# Side-chain changes in a minibinder against Oenococcus acylphosphatase

The target, an acylphosphatase from Oenococcus: MSLSKKIKDLLHNQPPKTENQDDPAAAISGDGLVRFHLLFSGRVQQVGFRYEAQQLAITLKLTGWVKNLFNGQVEMEIQGQPEKIESLINQLSTVGWIRIDRVERQQLPVDRQEKQFIVTG

The starting binder, 75 residues long: NNNDEELETEESRRFLRKLKRLVIRLMKQGVSGKELVEIMREILNEKYGDDPDIRDYLADRIAAYIRREEKRRAQ

The two are predicted to dock like this:
């Protein structure tokens, strides 16, 4: 069994059985910093999404990265104050030719060494 | 450390300028921003269909330009 498949199985079998489950307080740093993995589905590639996301992240003081996936989704990791992350997602949805049909979200541990938001692919 | 630096070549900058001029010309003819984004996607898929990194880079840049120009013309 390859390591890649084992990791994929672990992520796929991580059910958030409880919505208010296991308070992720351990994932929220003392300075209010959170990190999310996001998958965007819809009309999200070739419509300015990654550029707009980077510009918003600079303004909102968020760090992370964004890239296009071969399956047509946009993948992002984004870190900062929770309300600023929500603001970025909301503002992306206001661009007239970006259509976000679904956002899949998973909270991640923060990376305190990260200083930028970059387009990686 | 921006992956866009390797995609920002003299050739890509020159082509982006050509696309921007075309956007302005078509906007003056009444083409909407949404239609322009589709036109640009078609052009870029024709020219760079085998090079998705440069295709997608230019597509995002021109879509952002179209958005900025729509806002400017609405003021």
């Amino acid at each position: 069994m390859s390591l890649s498949k084992k990791i994929k199985d672990l992520l796929h079998n991580q059910p958030p059985k409880t919505e208010n489950q296991d308070d992720p307080a351990a994932a929220i740093s003392g300075d209010g910093l959170v990190r999310f993995h996001l998958l965007f589905s819809g009309r999200v590639q070739q419509v300015g999404f990654r550029y707009e996301a980077q510009q918003l992240a600079i303004t909102l003081k968020l760090t992370g990265w964004v890239k296009n996936l071969f399956n047509g989704q946009v993948e992002m990791e984004i870190q900062g104050q929770p309300e600023k992350i929500e603001s970025l997602i909301n503002q992306l949805s206001t661009v007239g030719w970006i259509r976000i049909d679904r956002v899949e979200r998973q909270q991640l541990p923060v990376d305190r060494q990260e200083k930028q938001f970059i387009v990686t692919g | 450390n921006n992956n866009d630096e390797e995609l920002e070549t003299e050739e890509s900058r020159r082509f982006l300028r050509k696309l921007k001029r075309l956007v302005i010309r078509l906007m003056k003819q009444g083409v909407s921003g949404k239609e322009l984004v589709e036109i640009m996607r078609e052009i870029l898929n024709e020219k760079y269909g085998d090079d998705p990194d440069i295709r997608d880079y230019l597509a995002d840049r021109i879509a952002a330009y179209i958005r900025r120009e729509e806002k400017r013309r609405a003021q």

The site centered on a target loop running from Gln45 to Gly48 and the helix after it, which carried Arg50, Tyr51 and Glu52. Around these lay Arg43 and Asn68 on strands, a loop bearing Val95, Gly96 and Trp97, and the tail from Ile118 onward. The binder faced this surface mainly with its third and fourth helices, while its N-terminus lay near the target's tail.

All structures and outcomes here were computed, and none has been tested at the bench. Each variant was built on the best design up to that point, called the reference, and compared with it.

## 1. Gly33 to Ala

Gly33, in the binder's third helix, only grazed the target's Trp97. In terms of predicted binding, changing it to Ala was a step backward from the reference.

The new methyl group rested against Trp97. Alanine usually suits a helix better than glycine, but this spot may have been better left without a side chain.

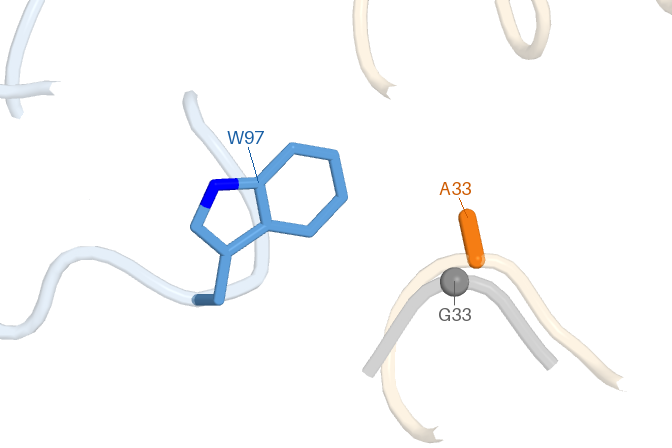
Gly33 to Ala beside the target's Trp97, with the old side chain in gray, the new one in orange and target residues in blue. Throughout, dashed lines are the polar contacts of just the one model drawn; a bond that most other predictions lack is treated as absent in the text.

## 2. Ala59 to Asn

Ala59, in the binder's fourth helix, sat against the target's Gln46. With Asn there, predicted affinity declined steeply.

The variant could not be placed on the target with confidence, so there were no contacts to read. Asparagine is larger, more polar and less comfortable in a helix, any of which could have disturbed a close fit.

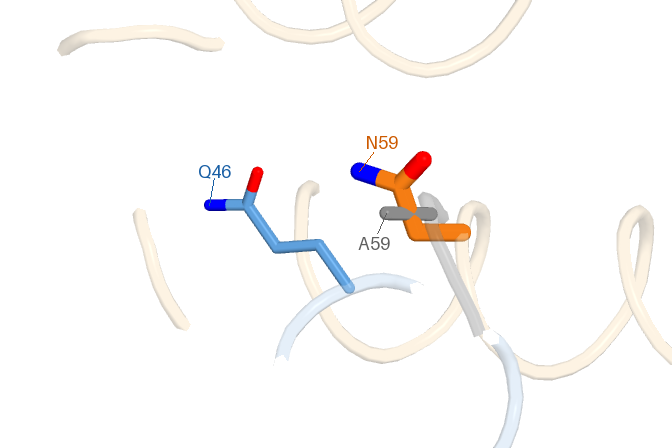
Ala59 to Asn, shown with the target's Gln46.

## 3. Lys34 to Ser and Asp60 to Asn

The binder's Lys34 brushed the target's Trp97. Its Asp60 lay against the target's Gly48, hydrogen bonded to that residue's backbone and formed a salt bridge with Arg50. The model estimated that Ser34 and Asn60 together greatly diminished binding.

No reliable pose emerged. Losing the charge that paired with Arg50 seemed the likelier cause, though the two changes were not separated.

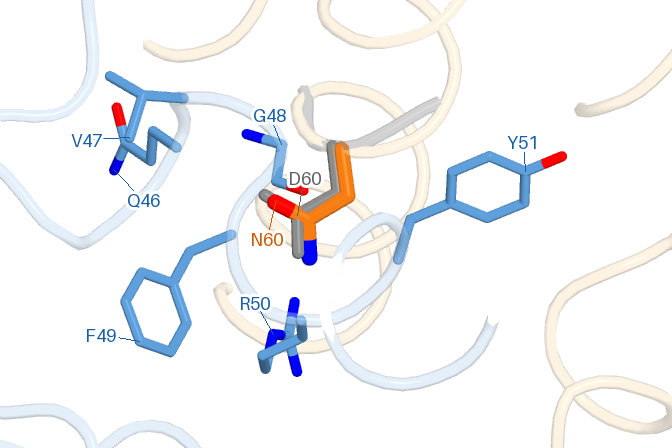
Asp60 to Asn, with the variant laid onto the earlier design's pose beside target residues Gln46 through Tyr51.

## 4. Lys34 to Asp

This variant replaced the binder's Lys34, at the edge of the target's Trp97, with Asp. The change made predicted binding essentially no different.

Asp34 made only glancing contact with Arg43 and Trp97. A negative charge should suit the neighborhood of an arginine, but the short side chain formed no salt bridge here.

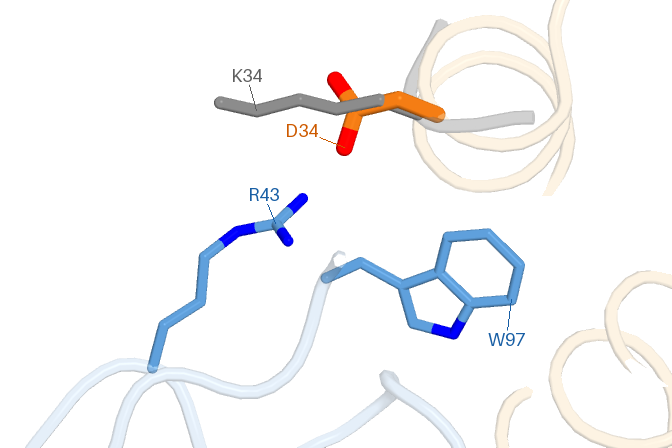
Lys34 to Asp near the target's Arg43 and Trp97.

## 5. Asn1 to Pro

The binder's first residue, Asn1, skimmed the target's Ile118. Predicted affinity for the Pro variant stayed about the same.

Pro1 had no lasting contact with the target, suggesting that the very tip of the chain contributed little.

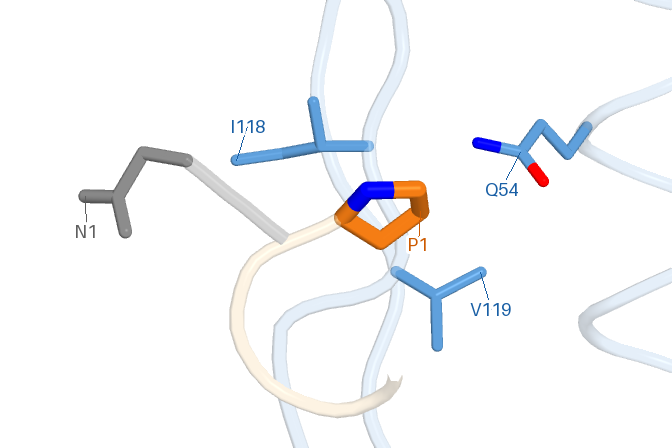
Asn1 to Pro, with the old binder laid onto the new pose near the target's Gln54, Ile118 and Val119.

## 6. Glu46 to Lys and Ala59 to Met

The binder's Glu46, in the third helix, had no regular partner on the target, while its Ala59 touched the target's Gln46. With Lys and Met in their places, the binder's modelled hold loosened.

Lys46 also stayed clear of the target, and Met59 lay against Gln46. The binder's Arg41 gained a hydrogen bond to the Gln46 backbone, but its Asp56 lost a backbone hydrogen bond with Arg50. Crowding at position 59 would fit the earlier Asn result, although the charge reversal could also have mattered.

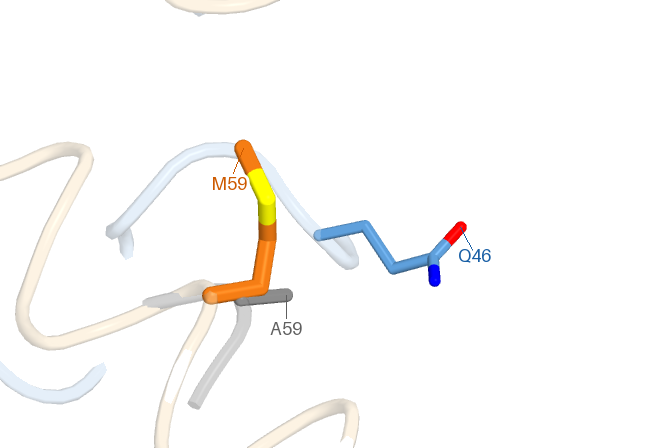
Ala59 to Met against the target's Gln46.

## 7. Lys34 to Glu

Here the binder's Lys34, with its faint contact to the target's Trp97, became Glu. For predicted binding, this was an improvement over the reference.

Glu34 formed a salt bridge with the target's Arg43, which already paired with the binder's Glu38. Being one methylene longer than aspartate, it probably reached the arginine more easily. This variant became the reference.

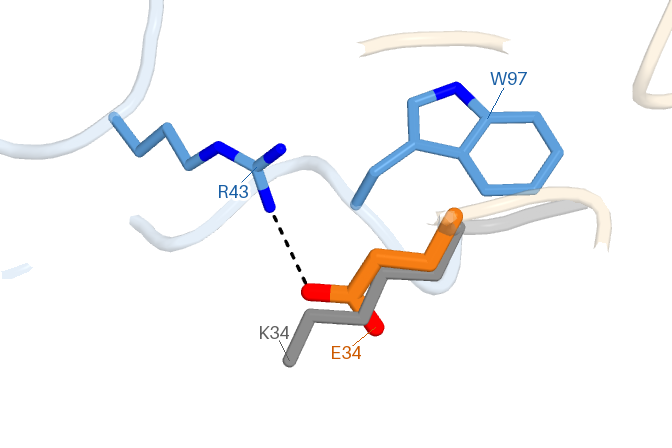
Lys34 to Glu with the target's Arg43 and Trp97.

## 8. Arg61 to His and Arg67 to Tyr

In the binder's fourth helix, Arg61 leaned on the target's Tyr51, while Arg67 lay along Val95 and Trp97 and formed a salt bridge with Glu52. With His61 and Tyr67, computed affinity improved on the reference.

His61 kept the Tyr51 contact. Tyr67 gave up the salt bridge and settled against Val95, Gly96 and Trp97. Elsewhere in the binder, Ala63 gained a backbone hydrogen bond with Trp97, Glu34 came to rest on that tryptophan as Glu70 left it, and Asp60 added a hydrogen bond to the Gln46 backbone.

An aromatic ring plausibly suited this largely nonpolar loop, but the gain belonged to the pair. Both changes were carried forward.

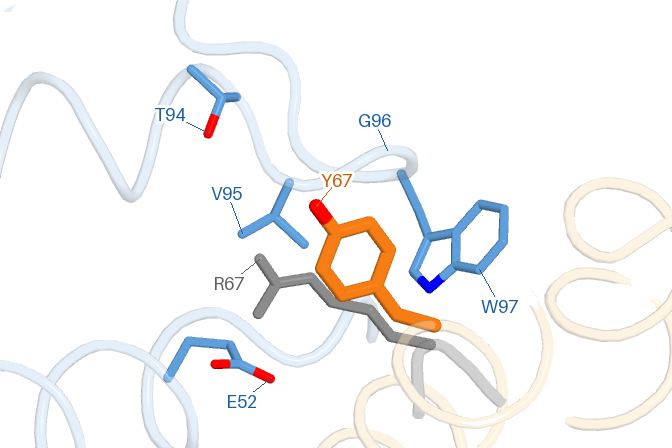
Arg67 to Tyr among the target's Glu52, Thr94, Val95, Gly96 and Trp97.

## 9. Gly33 to Asp

The binder's Gly33, still just within reach of the target's Trp97, was changed to Asp. By the model's estimate, this reduced binding.

Asp33 pressed against Trp97, while the binder's Glu34 and Ala63 lost their interactions with it, and Tyr67 shifted from Gly96 toward Glu52. With Ala also unfavorable, it seemed that even a small side chain here interfered with how the tryptophan sat.

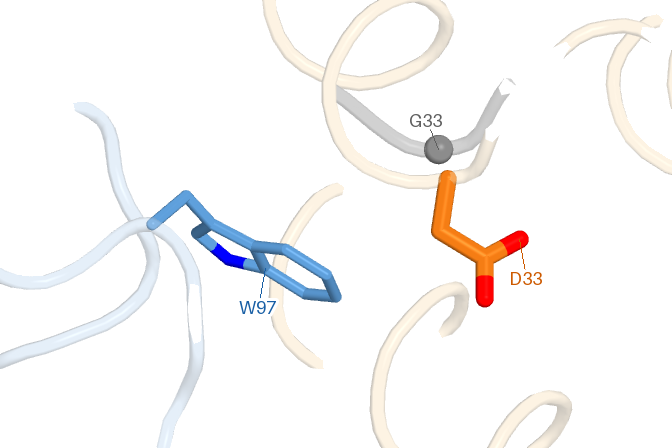
Gly33 to Asp next to the target's Trp97.

## 10. Glu70 to Leu

Glu70, late in the binder's fourth helix, by now only flanked the target's Trp97. Changing it to Leu left predicted binding much as it was.

Leu70 did make nonpolar contact with the tryptophan, but extra contact at this edge apparently added little. The reference kept Glu70.

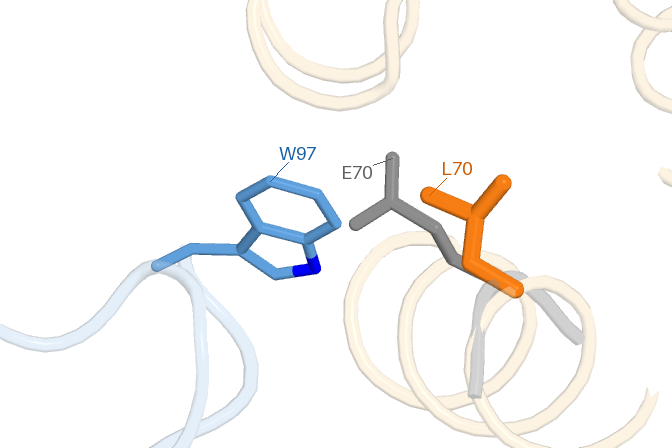
Glu70 to Leu beside the target's Trp97.

## 11. Asp56 to Arg

The binder's Asp56, in the fourth helix, hydrogen bonded to the target's Gln46 and Asn68 and shared a backbone hydrogen bond with Arg50. Predicted affinity for the Arg variant went down sharply.

The model found no dependable placement for it. A long, positive side chain probably could not reproduce this compact polar network, especially near the target's own arginine.

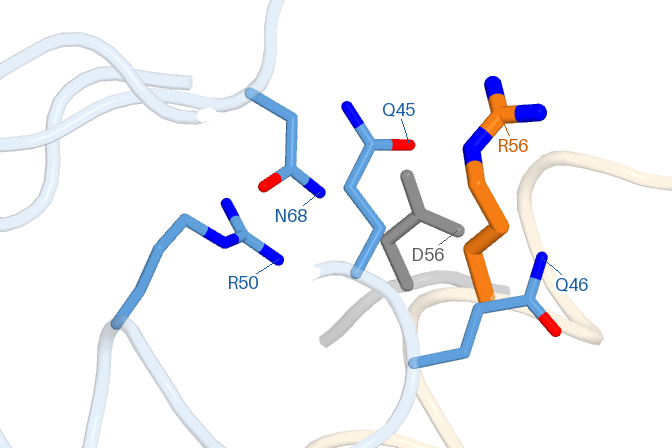
Asp56 to Arg with the target's Gln45, Gln46, Arg50 and Asn68.

## 12. Ile66 to Tyr

Ile66, in the binder's fourth helix, nestled against the target's Trp97. With Tyr in its place, the predicted grip on the target became much looser.

Tyr66 still touched Trp97, which also picked up the binder's Leu36 and Met40 and a backbone hydrogen bond with Gly33. However, the binder's Glu34 left Trp97, Asp4 left Val119, and Asp56 lost its bond with Arg50. The larger ring may have repositioned the tryptophan and shifted the binder, at a cost across the interface.

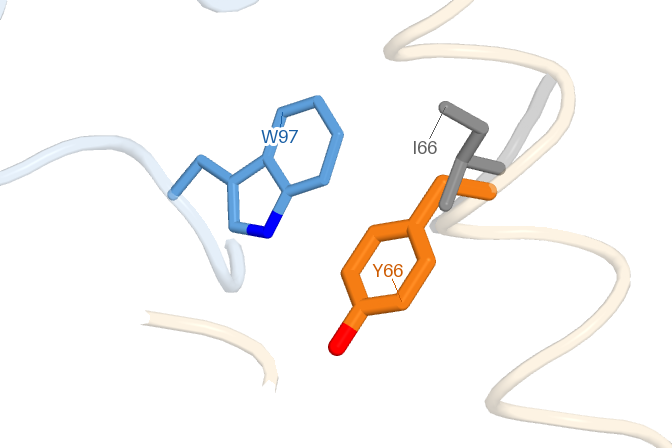
Ile66 to Tyr against the target's Trp97.

## 13. Glu34 to Asp

The binder's Glu34 paired with the target's Arg43 and rested on Trp97. Shortening it to Asp was a setback for predicted binding.

This time aspartate did form the salt bridge, but it no longer lay on Trp97. The binder's Ala63 lost its hydrogen bond with Trp97 and Tyr67 lost Gly96, although Glu70 regained the tryptophan. Charge alone was evidently not enough, and glutamate's length may have let it meet Arg43 without disturbing these neighbors.

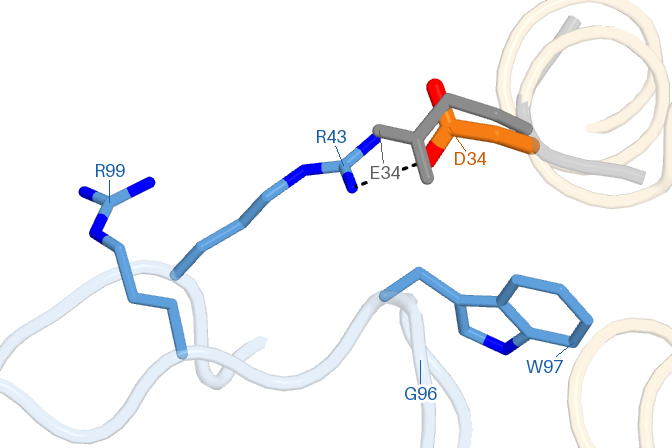
Glu34 to Asp near the target's Arg43, Gly96, Trp97 and Arg99.

## 14. Asn2 to His and Asp56 to Tyr

The binder's Asn2 lightly touched the target's Ile118 and Val119, and its Asp56 bonded with Gln46, Asn68 and Arg50. With His2 and Tyr56, computed affinity fell far below the reference.

His2 made no steady contact. Tyr56 lay against Gln45 and Gln46 and kept a hydrogen bond to the latter, but not those to Asn68 and Arg50. The binder's Asp60 fitted less closely against Arg50, Glu34 and Ala63 lost their interactions with Trp97, and Tyr67 gained contact with Glu52. Position 56 was the likelier source of the decline, though this pair could not prove it.

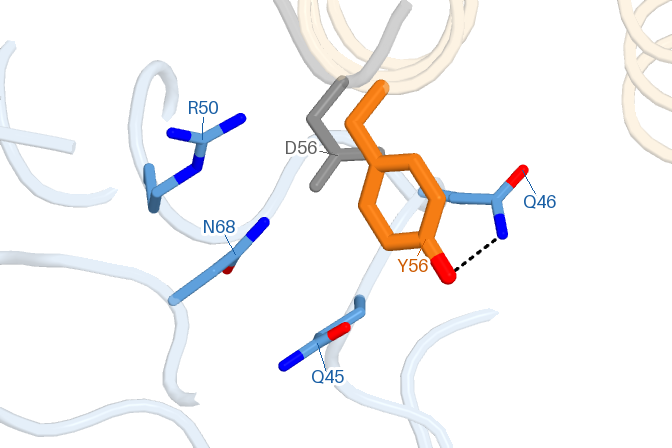
Asp56 to Tyr with the target's Gln45, Gln46, Arg50 and Asn68.

## 15. Asp60 to Arg

In the reference, the binder's Asp60 hydrogen bonded to the backbone of the target's Gln46, Val47 and Gly48, sat against Gly48 and Arg50, and formed a salt bridge with Arg50. Arg at this position was estimated to cut binding severely.

The resulting pose was too uncertain to interpret. A loop presenting backbone NH groups beside an arginine makes a natural anion site, which a bulky cation would be expected to suit poorly.

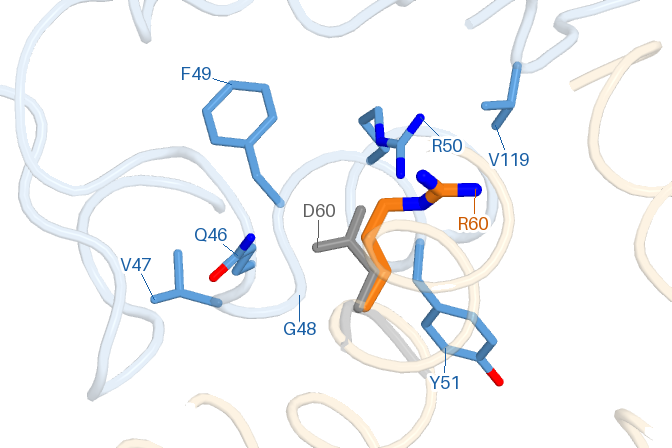
Asp60 to Arg, with the variant laid onto the earlier design's pose beside the target's Gln46 through Tyr51 and Val119.

## 16. Arg55 to Lys and Asp60 to Thr

The binder's Arg55 made marginal contact with the target's Gln46, while its Asp60 engaged the loop backbone and Arg50. Changing them to Lys and Thr made predicted binding far weaker.

Again there was no trustworthy pose. Arg to Lys was the conservative change, whereas threonine lacked the carboxylate. Every variant without Asp60 had fared very poorly, which pointed to that group, although only the Arg variant isolated the position.

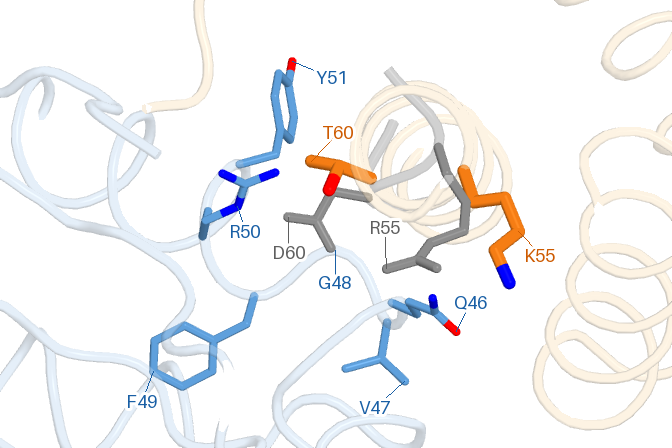
Asp60 to Thr and Arg55 to Lys, shown with target residues Gln46 through Tyr51.

## 17. Asp56 to Asn

The binder's Asp56, linked to the target's Gln46, Asn68 and Arg50, was replaced by its uncharged counterpart, Asn. Predicted affinity dropped steeply.

Asn56 kept the bonds with Gln46 and Arg50 but lost the one to Asn68. Since the size hardly changed, the position seemed to need the carboxylate itself, as a hydrogen bond acceptor, a negative charge near Arg50, or both. That also fitted the Arg and Tyr results.

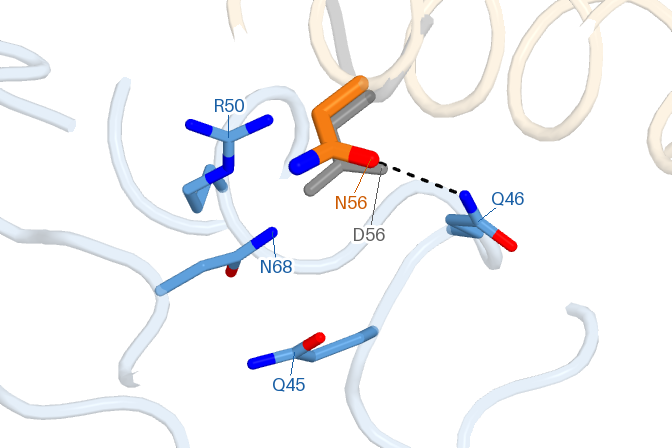
Asp56 to Asn with the target's Gln45, Gln46, Arg50 and Asn68.

## 18. Tyr67 to Met

The binder's Tyr67 covered the target's Val95, Gly96 and Trp97. With Met there, the modelled hold on the target slackened.

Met67 touched Glu52, Val95 and Trp97 but missed Gly96, and the binder's Ala63 lost its hydrogen bond with Trp97. This supported a role for tyrosine in the earlier paired gain, perhaps because a flat ring fitted over the glycine better than a flexible chain.

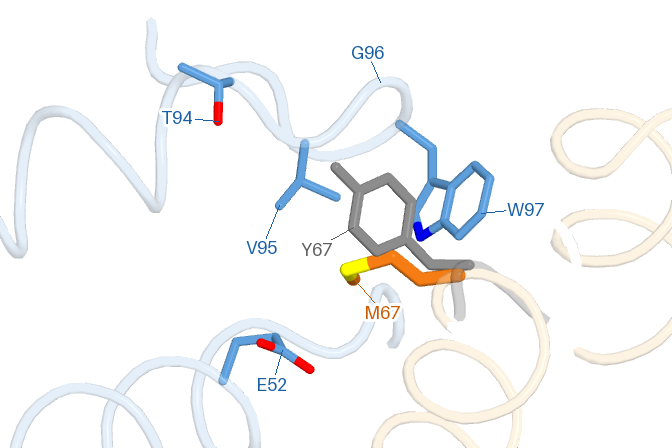
Tyr67 to Met among the target's Glu52, Thr94, Val95, Gly96 and Trp97.

## 19. Asp4 to Phe

Asp4, in the binder's first helix, lay against the target's Val119. In terms of predicted binding, changing it to Phe was a step up from the reference.

Phe4 kept Val119 and also reached Arg50 and Tyr51, while the binder's Glu70 took over from Glu34 against Trp97. The ring probably buried a patch formed by the valine, the tyrosine and the arginine's flank, which a small charged residue covered poorly. This change was kept.

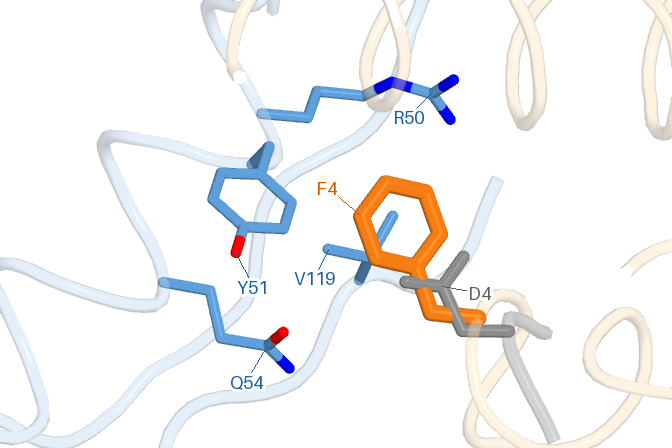
Asp4 to Phe with the target's Arg50, Tyr51, Gln54 and Val119.

## The resulting design

The best design overall combined Asp4 to Phe, Lys34 to Glu, Arg61 to His and Arg67 to Tyr. Its predicted binding was far better than that of the starting binder, and its interface was modelled with confidence.

Its sequence: NNNFEELETEESRRFLRKLKRLVIRLMKQGVSGEELVEIMREILNEKYGDDPDIRDYLADHIAAYIYREEKRRAQ

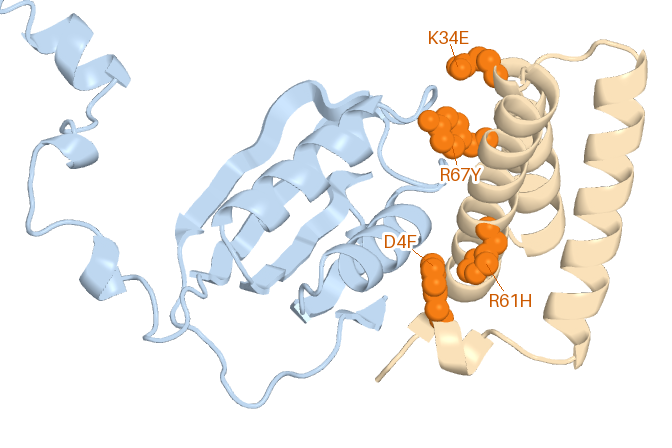
The whole final complex, with the target in pale blue, the binder in pale orange and the side chains that differ from the start as orange spheres.

## What this target wants from a binder

Above all, the predictions favored aspartate at binder positions 56 and 60. Asp60 met the backbone of the target's Gln46 to Gly48 loop and paired with Arg50, while Asp56 connected Gln46 and Asn68. Every variant that replaced either one was predicted to bind far worse, even with Asn.

Around that polar core, they favored glutamate at binder position 34 for the target's Arg43, tyrosine at 67 over Val95 and Trp97, and phenylalanine at 4 against Arg50, Tyr51 and Val119. His61 lay on the target's Tyr51 but was never tested alone. The changes tried at binder positions 1 and 70 made little difference.

The predictions argued against adding bulk where the binder already sat close, favoring Gly33 and Ile66 beside the target's Trp97 and Ala59 against its Gln46. New contacts with the tryptophan did not by themselves improve predicted binding, and often came with losses elsewhere.